# A helical minibinder against ribosomal protein uL10

The target is uL10, a protein of the large ribosomal subunit of Lactobacillus delbrueckii subsp. bulgaricus.

Target sequence: MSQAIIAAKAKFVEEFAEELKSAKSIVVINYLGLTVDQVTAFRAELRESNAKMKVVKNTYLRRAAAQAGLDDLAPVFVGPSAVIYTDDEDNVTAPARIAADYAKKFDVVEIKGGALEGQVATKEQVEELAAIPGREGLLSMLLSVLQAPVRNFAYVVKAVAESKEESAE

Starting binder, 68 residues: NKYFERWMKMGAEILKILMSYKGSAKTQKELFELIKDLKKAGKELEKGNFKEFERLMRKMRKIVKKLV

Backbone model:
């Protein structure tokens, strides 16, 4: 029984470390003080963006981060911590953006730092990343910019077609 | 109107990159800056500020060339 528990905890740390190693972005937050309903909504929003949140004891966080080559992240693992991460290369900004949204809504949520594409990032760097829209947000923004003059629809279609021909297709 | 056509062509080039890029936070940041610059260039063109329009178009061209 004691050996089985020790093995299970070591297995968890190893598996979590592999998730952190393969993650495209990682954000560490202080989350203590959110209600159950707020945490449930937070997890649901993260899930829609192919991101996960794990609440893990800091001892295990430090061990998993070290195994993932993220030793410099260890200083942020002070106090109750949750880790938000994704391996979705199409929207590496989602963990930072959603965490920043919740930090604005709830004083108890604080971004403490993170890692971006295998490199440790400060709180300030994570917050800067949070301001960048994902692929769908960028598309919406671009189409909005073009919308008033896009009533000249034929020109836009022609310009795209010419770009494809220039690539020797 | 040649200014408007150049502006629309730049928008189409940015759209092509946006639809095809592989995930990178650096690339997303550069696309965000491009879209902001495109918006500003459109407003400067509307005002008749051709000097500022040309500066923005050159800035955007430099970034687009780097991403392609």
């Amino acid at each position: 029984m004691s050996q089985a528990i020790i093995a299970a905890k070591a297995k968890f740390v190893e598996e979590f470390a592999e998730e952190l190693k393969s993650a495209k972005s990682i954000v560490v937050i202080n989350y203590l003080g959110l209600t159950v309903d707020q945490v449930t909504a937070f997890r649901a929003e993260l899930r829609e963006s192919n991101a996960k949140m794990k609440v893990v004891k800091n001892t295990y966080l430090r061990r998993a981060a070290a195994q993932a080559g993220l030793d410099d992240l260890a200083p942020v693992f002070v106090g109750p911590s949750a880790v938000i991460y994704t391996d979705d290369e199409d929207n590496v900004t989602a963990p930072a953006r959603i965490a920043a949204d919740y930090a604005k809504k709830f004083d108890v949520v604080e971004i403490k730092g993170g890692a971006l594409e295998g490199q440790v990032a400060t709180k300030e760097q994570v917050e800067e990343l949070a301001a960048i829209p994902g692929r769908e947000g960028l598309l919406s923004m671009l189409l909005s910019v073009l919308q008033a003059p896009v009533r000249n629809f034929a020109y836009v279609v022609k310009a795209v077609a010419e770009s494809k021909e220039e690539s020797a297709e | 109107n040649k200014y408007f056509e150049r502006w629309m062509k730049m928008g189409a080039e940015i759209l092509k990159i946006l639809m095809s890029y592989k995930g990178s936070a650096k690339t997303q940041k550069e696309l965000f800056e491009l879209i902001k610059d495109l918006k500003k260039a459109g407003k400067e063109l509307e005002k008749g500020n051709f000097k500022e329009f040309e500066r923005l178009m050159r800035k955007m061209r430099k970034i687009v060339k780097k991403l392609v």

The site on the target includes a largely nonpolar helical surface running from Leu138 through Met141, Leu142 and Val145 to Val156. Beside it lies a more mixed region, where Val92, Leu116, Leu129 and Ile132 sit among Glu89, Asp90, Glu117 and Arg135. The binder presents two helices and their connecting loop. Residues numbered up to 68 below are the binder's, and all higher numbers are the target's.

Every structure and binding outcome described here is computed rather than measured. Each mutant is made from the best design so far and compared with it.

## 1. Glu5→Ser + Ser20→Tyr + Ala25→Gly

In the binder's first helix, Glu5 has no stable contact and Ser20 grazes target Arg135. Ala25, in the second helix, makes a backbone hydrogen bond to Glu117. Computationally, this mutant binds less favorably than the starting design, and it is dropped.

Ser5 and Tyr20 find no partner, while Gly25 loses the hydrogen bond and only brushes Val92 and Glu117. Glycine may loosen the start of the helix, although its effect is not isolated.

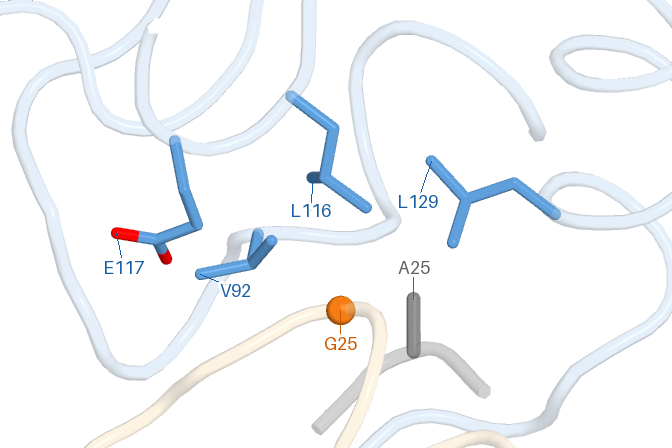
Ala25→Gly, with the old residue in gray, the new in orange, and target Val92, Leu116, Glu117 and Leu129 in blue. In every panel, a dashed line is a polar contact in that particular model; the description keeps to bonds found in a majority of the models.

## 2. Ala25→Arg + Gln28→Trp + Ile35→Trp

Ala25 bonds to target Glu117 and Gln28 to the backbone of Pro133, while Ile35 rests on Leu138, Met141 and Leu142. With these mutations, predicted binding weakens sharply.

The binder can no longer be placed reliably, so there are no new contacts to interpret. Three bulkier side chains on one helix face may be more than the site can accommodate.

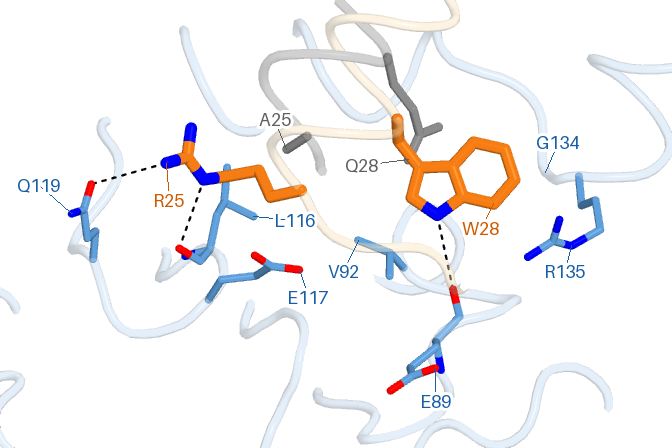
Gln28→Trp and Ala25→Arg, shown with target Glu89, Val92, Glu117 and Arg135.

## 3. Phe4→Glu + Arg6→Lys

Phe4 lies against target Pro149, and Arg6 has no lasting contact. Introduced into this binder, the pair is predicted to be neutral for binding and is not retained.

Neither new residue engages the target. The contact with Pro149 is lost at no evident cost, which suggests that it contributes little.

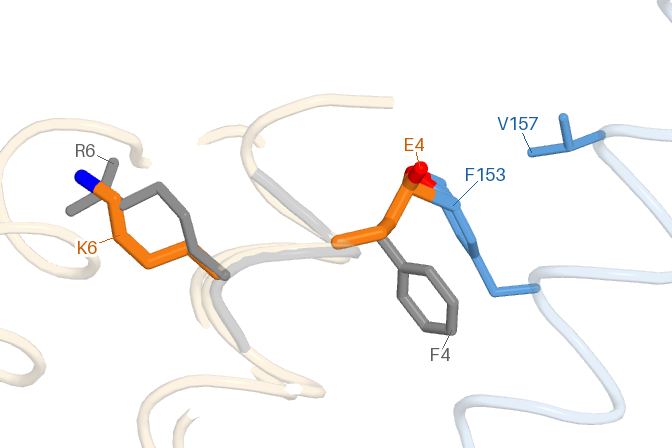
Phe4→Glu + Arg6→Lys near target Phe153 and Val157, with the old binder overlaid on the new pose.

## 4. Tyr21→Arg + Ser24→Thr + Gln28→Tyr

In the binder's loop, Tyr21 leans on target Arg135 and makes a backbone hydrogen bond to it, and Ser24 skims Val92 and Glu117. Gln28 bonds to the Pro133 backbone. The prediction flags this mutant as probably tighter than the starting design, and all three mutations are carried forward.

Arg21 has no stable contact in this model, Thr24 meets Glu117, and Ala25 gains Leu129. Tyr28 hydrogen-bonds to the Glu89 backbone and lies against Thr93, Gly134, Arg135 and Leu138. Its ring plausibly fills space that glutamine leaves open, but the gain belongs to the three mutations together.

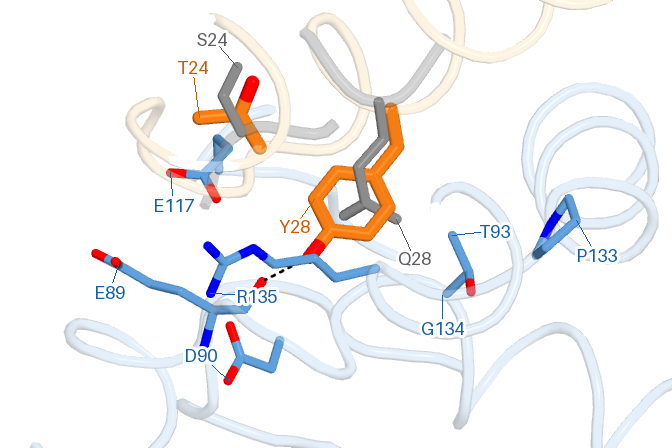
Gln28→Tyr and Ser24→Thr among target Glu89, Thr93, Glu117, Pro133 and Arg135.

## 5. Ala25→Ile + Lys39→Glu

Ala25 now touches target Leu116 and Leu129, and Lys39 lies on Val145. Consider this pair, which tends to improve binding in the models. The mutant becomes the best design so far.

Ile25 contacts Val92, Leu116, Glu117 and Leu129, with a backbone hydrogen bond to Glu117. Tyr28 exchanges Gly134 for Val92, and Glu39 stays on Val145. Fuller burial of the nonpolar patch by isoleucine is a likely reason, though the charge reversal may also contribute.

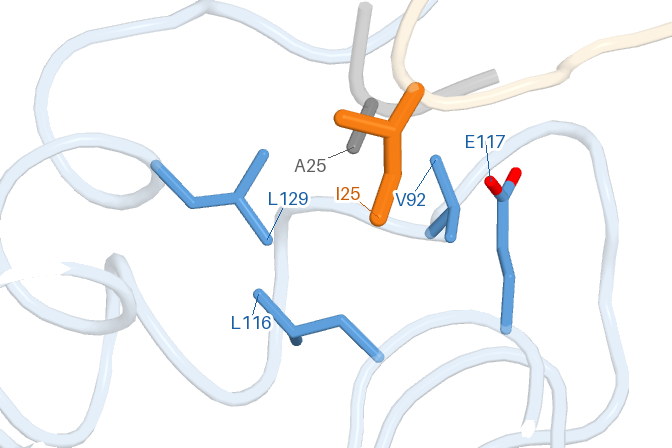
Ala25→Ile beside target Val92, Leu116, Glu117 and Leu129.

## 6. Gly11→Ile + Lys22→Arg

Gly11 scarcely reaches target Leu142 and Leu146, while Lys22 rests on Glu89. Computationally, the binder carrying both mutations binds comparably to the best design so far, which stays in place.

Ile11 settles on Leu142, and binder Met8 and Leu18 gain Leu146 and Arg135, respectively. However, Arg22 only grazes Glu89 and Arg135, and Phe4 leaves Pro149. The gains and losses may cancel.

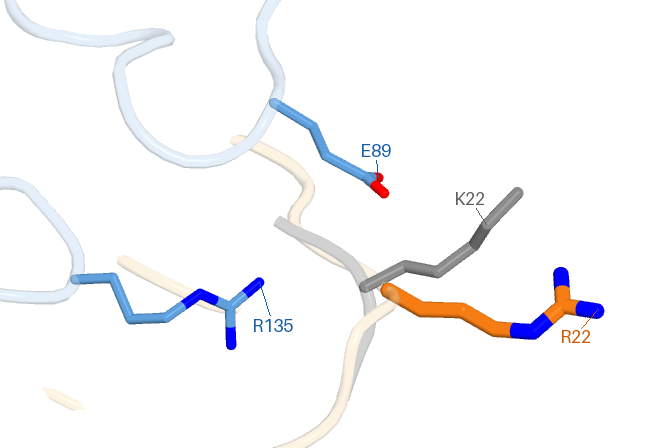
Lys22→Arg with target Glu89 and Arg135.

## 7. Tyr28→Lys + Leu38→Ala + Glu39→Asp

Tyr28 bonds to the target's Glu89 backbone and touches Val92, Arg135 and Leu138. Leu38 and Glu39 both meet Val145. With these mutations, modelled binding weakens.

Lys28 keeps only Val92, and Ala38 hardly reaches Val145, though Asp39 still does. Backbone hydrogen bonds to Arg135 are lost, and binder Arg21 comes close to that like charge. Reduced nonpolar contact and repulsion could both be responsible.

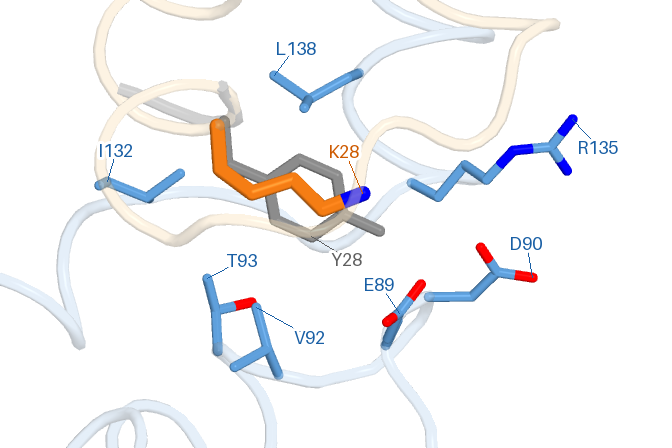
Tyr28→Lys amid target Glu89, Val92, Arg135 and Leu138.

## 8. Phe4→Leu + Glu46→Thr

Phe4 touches target Pro149, and Glu46 just reaches Asn152 and Tyr155. Introduced together, the mutations are a neutral change for predicted binding and are left behind.

Leu4 shifts to Phe153, and Thr46 brushes Val156. This end of the interface again appears tolerant.

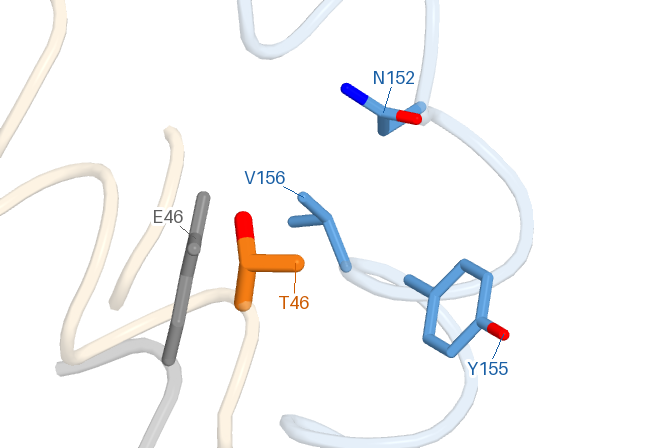
Glu46→Thr near target Asn152, Tyr155 and Val156.

## 9. Leu18→Thr + Glu39→Met

Leu18 contacts target Leu138 and Leu139 and makes a backbone hydrogen bond to Arg135. Glu39 lies on Val145. The calculation flags the mutant as probably indistinguishable from the best design so far, so it is not adopted.

Thr18 gives up Leu138 but keeps Leu139 and the hydrogen bond, which needs no particular side chain. Met39 meets Val145 as lysine, glutamate and aspartate do, suggesting that this contact is indifferent to charge.

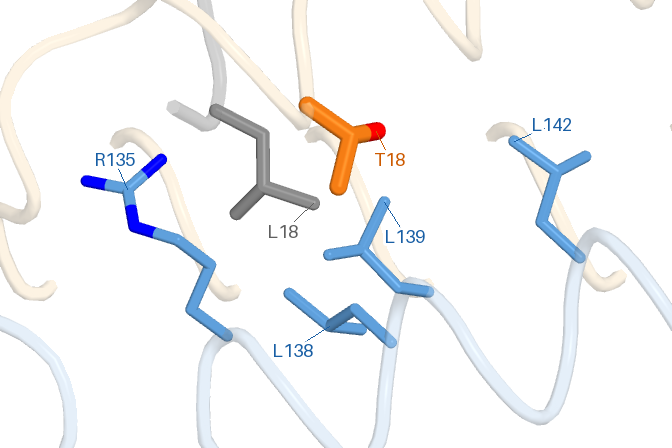
Leu18→Thr facing target Arg135, Leu138, Leu139 and Leu142.

## 10. Tyr28→Phe + Phe32→His

Tyr28 bonds to the target's Glu89 backbone from among Val92, Arg135 and Leu138. Phe32 covers Ile132, Pro133, Leu138 and Met141. This pair tends to improve computed binding, and both mutations pass into the best design so far.

Lacking the hydroxyl, Phe28 forfeits the hydrogen bond but adds Asp90 and Gly134 to its other contacts. His32 keeps the same partners, and Leu18 gains packing against Arg135. The fit of the ring at 28 may matter more than its hydrogen bond, although histidine's share cannot be separated.

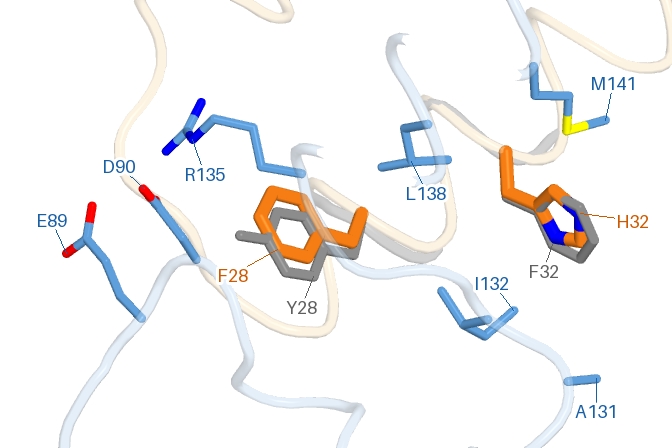
Tyr28→Phe + Phe32→His with target Glu89, Asp90, Ile132, Arg135, Leu138 and Met141.

## 11. Phe28→Met + Lys29→Ala + Glu39→Gln

Phe28 spans target Asp90, Val92, Gly134, Arg135 and Leu138, while Lys29 lies along Ile132 and Glu39 on Val145. Computationally, this mutant binds far less favorably than the best design so far.

Met28 loses Asp90 and Val92, Ala29 nearly loses Ile132, and Gln39 keeps Val145. Elsewhere, binder Gly23 loses a backbone hydrogen bond to Glu89, and Leu18 and Leu31 no longer press on Arg135 and Leu138, respectively. A flexible chain may brace this region less well than a ring, and shortening residue 29 may add to the loss.

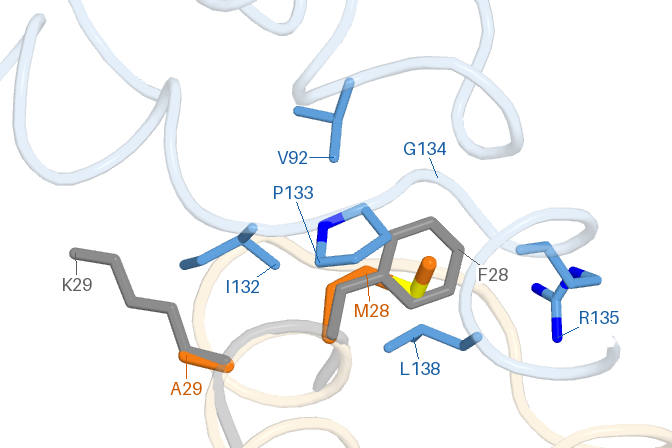
Phe28→Met and Lys29→Ala near target Val92, Ile132, Arg135 and Leu138, with the old binder overlaid on the new pose.

## 12. His32→Tyr + Glu46→Asn

His32 covers target Ile132, Pro133, Leu138 and Met141, and Glu46 skims Pro149, Asn152 and Val156. With both mutations, predicted binding holds steady, and neither is kept.

Tyr32 covers the same residues, and Asn46 remains marginal. Phenylalanine, histidine and tyrosine all occupy this patch alike, so it probably accepts a range of flat rings.

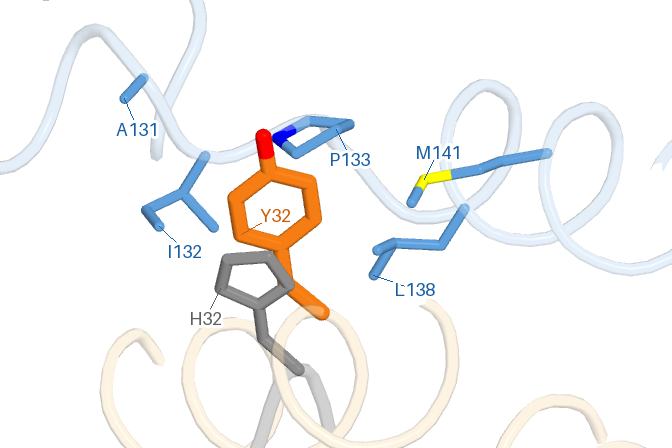
His32→Tyr against target Ile132, Pro133, Leu138 and Met141.

## 13. Ile35→Leu + Lys36→Tyr

Ile35 sits on target Leu138, Met141 and Leu142, whereas Lys36 only grazes Met141. Introduced into this binder, the pair is expected to be neutral for binding and is not carried on.

Leu35 reproduces the contacts of its isomer, and Tyr36 stays at the margin. Nonpolar bulk at 35 seems to count for more than where the chain branches.

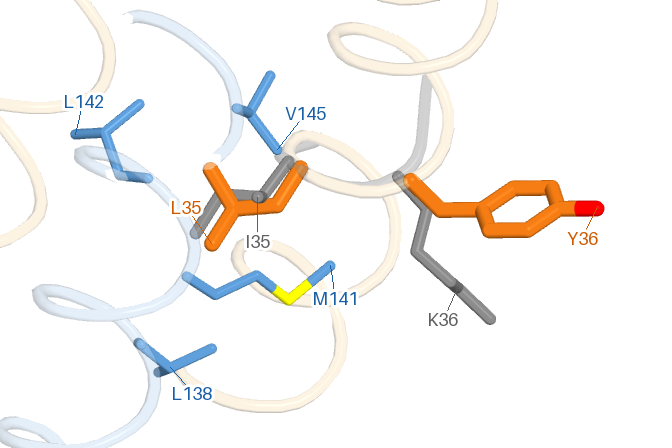
Ile35→Leu + Lys36→Tyr over target Leu138, Met141, Leu142 and Val145.

## 14. Arg21→Phe + Lys29→Arg + Glu46→Thr

Arg21 here makes a backbone hydrogen bond to target Arg135, Lys29 lies along Ile132, and Glu46 skims the edge of the site. The prediction flags this mutant as probably looser than the best design so far.

Phe21 adds packing against Arg135, Arg29 a salt bridge to Glu128, and Thr46 firmer contact with Val156. These local gains do not explain the result. Losses elsewhere may outweigh them, including the bond from Gly23 to Glu89 and the contact of Met19 with Leu139.

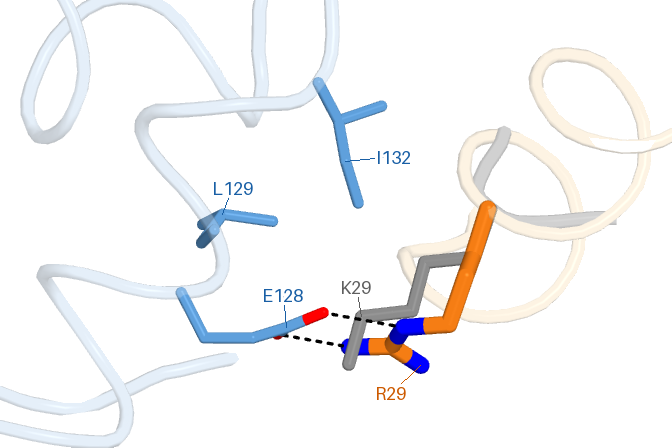
Lys29→Arg beside target Glu128, Leu129 and Ile132.

## 15. Leu18→Val + Met19→Ala + Phe28→Ile

Leu18 touches target Arg135, Leu138 and Leu139, Met19 touches Leu139, and Phe28 reaches from Asp90 to Leu138. Consider these three mutations, which tend to worsen modelled binding greatly.

Ile28 rests on Thr93 alone, Val18 keeps only Leu139 among its packing partners, and Gly23 loses its bond to Glu89. Backbone hydrogen bonds from Val18 and Ala19 to Arg135 apparently cannot compensate for the surface that the smaller side chains leave uncovered.

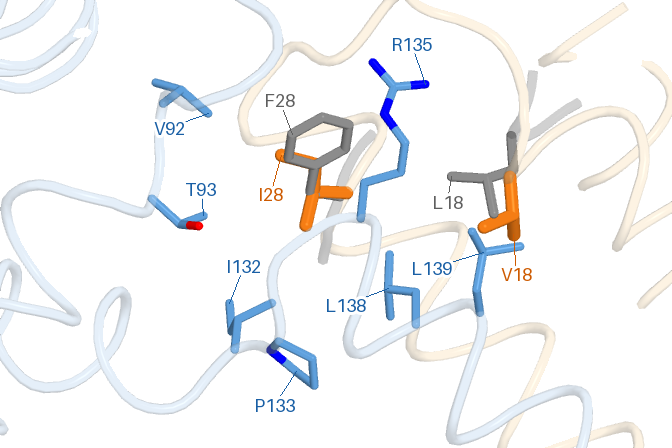
Phe28→Ile and Leu18→Val with target Val92, Thr93, Arg135, Leu138 and Leu139.

## 16. Met19→Asp + Glu46→Leu

Met19 contacts target Leu139, and Glu46 lightly touches Pro149, Asn152 and Val156. Computationally, the mutant binds comparably to the best design so far and does not replace it.

Asp19 leaves Leu139 and merely brushes Arg135, while Leu46 settles on Asn152 and Val156. Either both positions matter little or their effects offset each other.

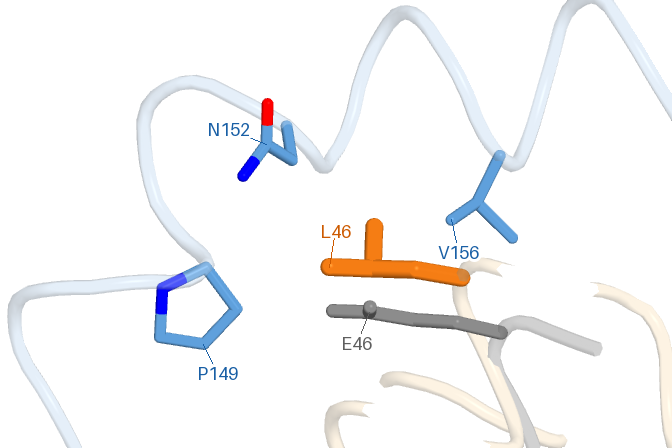
Glu46→Leu near target Pro149, Asn152 and Val156.

## 17. Leu15→Val + Phe28→Val

Leu15 lies on target Leu142, and Phe28 sits among Asp90, Val92, Gly134, Arg135 and Leu138. With valine at both positions, predicted binding weakens severely.

Val15 still meets Leu142, but Val28 makes only glancing contacts. As in the methionine mutant, Gly23 loses Glu89, Leu31 loses Leu138, and Leu18 stops pressing on Arg135. Removal of the ring is the likelier cause, since valine seems too short to bridge this space.

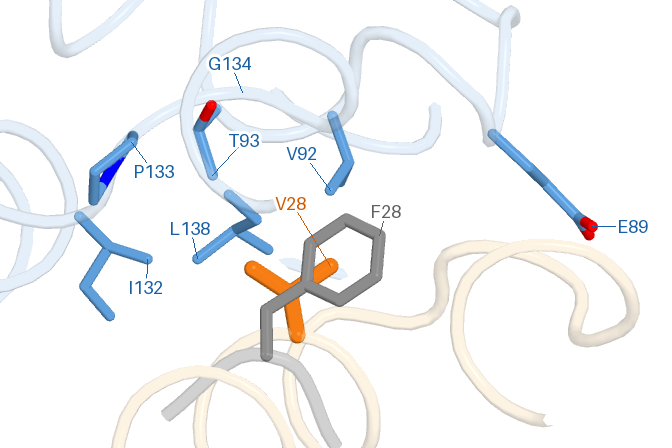
Phe28→Val among target Glu89, Val92, Thr93, Ile132, Pro133 and Leu138.

## 18. Gly11→Glu + Gly23→Lys + Glu46→Arg

Gly11 just reaches target Leu142 and Leu146, Gly23 makes its backbone hydrogen bond to Glu89, and Glu46 skims Pro149, Asn152 and Val156. Introduced into this binder, the mutations are a predicted setback for binding.

Lys23 forms a salt bridge with Asp90 but loses the bond to Glu89 and lies against positively charged Arg135, which in turn loses its bond with binder Arg21. Glu11 puts a charge against Leu142 and Leu146, and Arg46 meets Asn152 and Val156. Repulsion at the loop and the cost of desolvating a carboxylate are both plausible reasons.

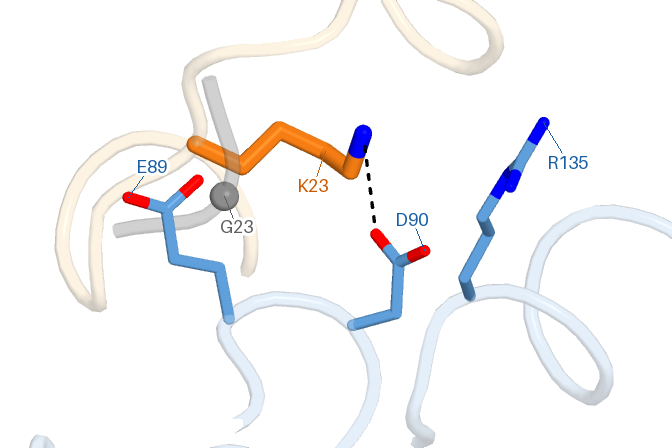
Gly23→Lys beside target Glu89, Asp90 and Arg135.

## The final design and what the target favors

The best design overall is mutant 10, which differs from the start by Tyr21→Arg + Ser24→Thr + Ala25→Ile + Gln28→Phe + Phe32→His + Lys39→Glu. It is predicted to bind far better than the starting design, and its interface is modelled with confidence.

Final sequence: NKYFERWMKMGAEILKILMSRKGTIKTFKELHELIKDLEKAGKELEKGNFKEFERLMRKMRKIVKKLV

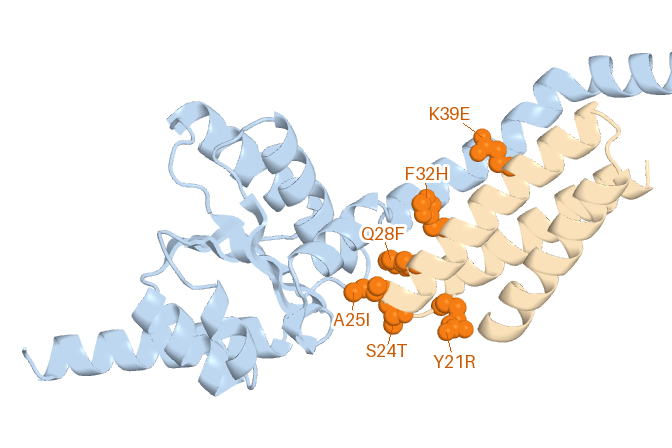
The final complex, with the target in pale blue, the binder in pale orange, and side chains that differ from the start as orange spheres.

Above all, the predictions favor a six-membered aromatic ring at binder position 28, with phenylalanine bridging target Asp90 and Val92 to Gly134, Arg135 and Leu138. Every mutant with lysine, methionine, isoleucine, valine or tryptophan there fares worse, although each also carries other mutations.

Along the same helix, they favor isoleucine at 25 against Val92, Leu116 and Leu129, a flat ring at 32 over Ile132 and Pro133, and isoleucine or leucine at 35. Binder Trp7, Ile14, Leu15, Leu18, Leu31 and Leu38 complete the nonpolar face, though their individual importance is not established. Backbone hydrogen bonds to target Glu89, Glu117 and Arg135 appear to secure the loop region, and the one from Gly23 is missing in several poorer mutants.

Binder positions 4, 19, 36, 39 and 46 appear permissive. The predictions argue against glycine at 25, several bulky replacements at once on the second helix, and new charges against the target's leucines or, if positive, pressed against Arg135. An added salt bridge does not rescue either mutant that gains one, so close nonpolar packing with an intact loop appears the better priority.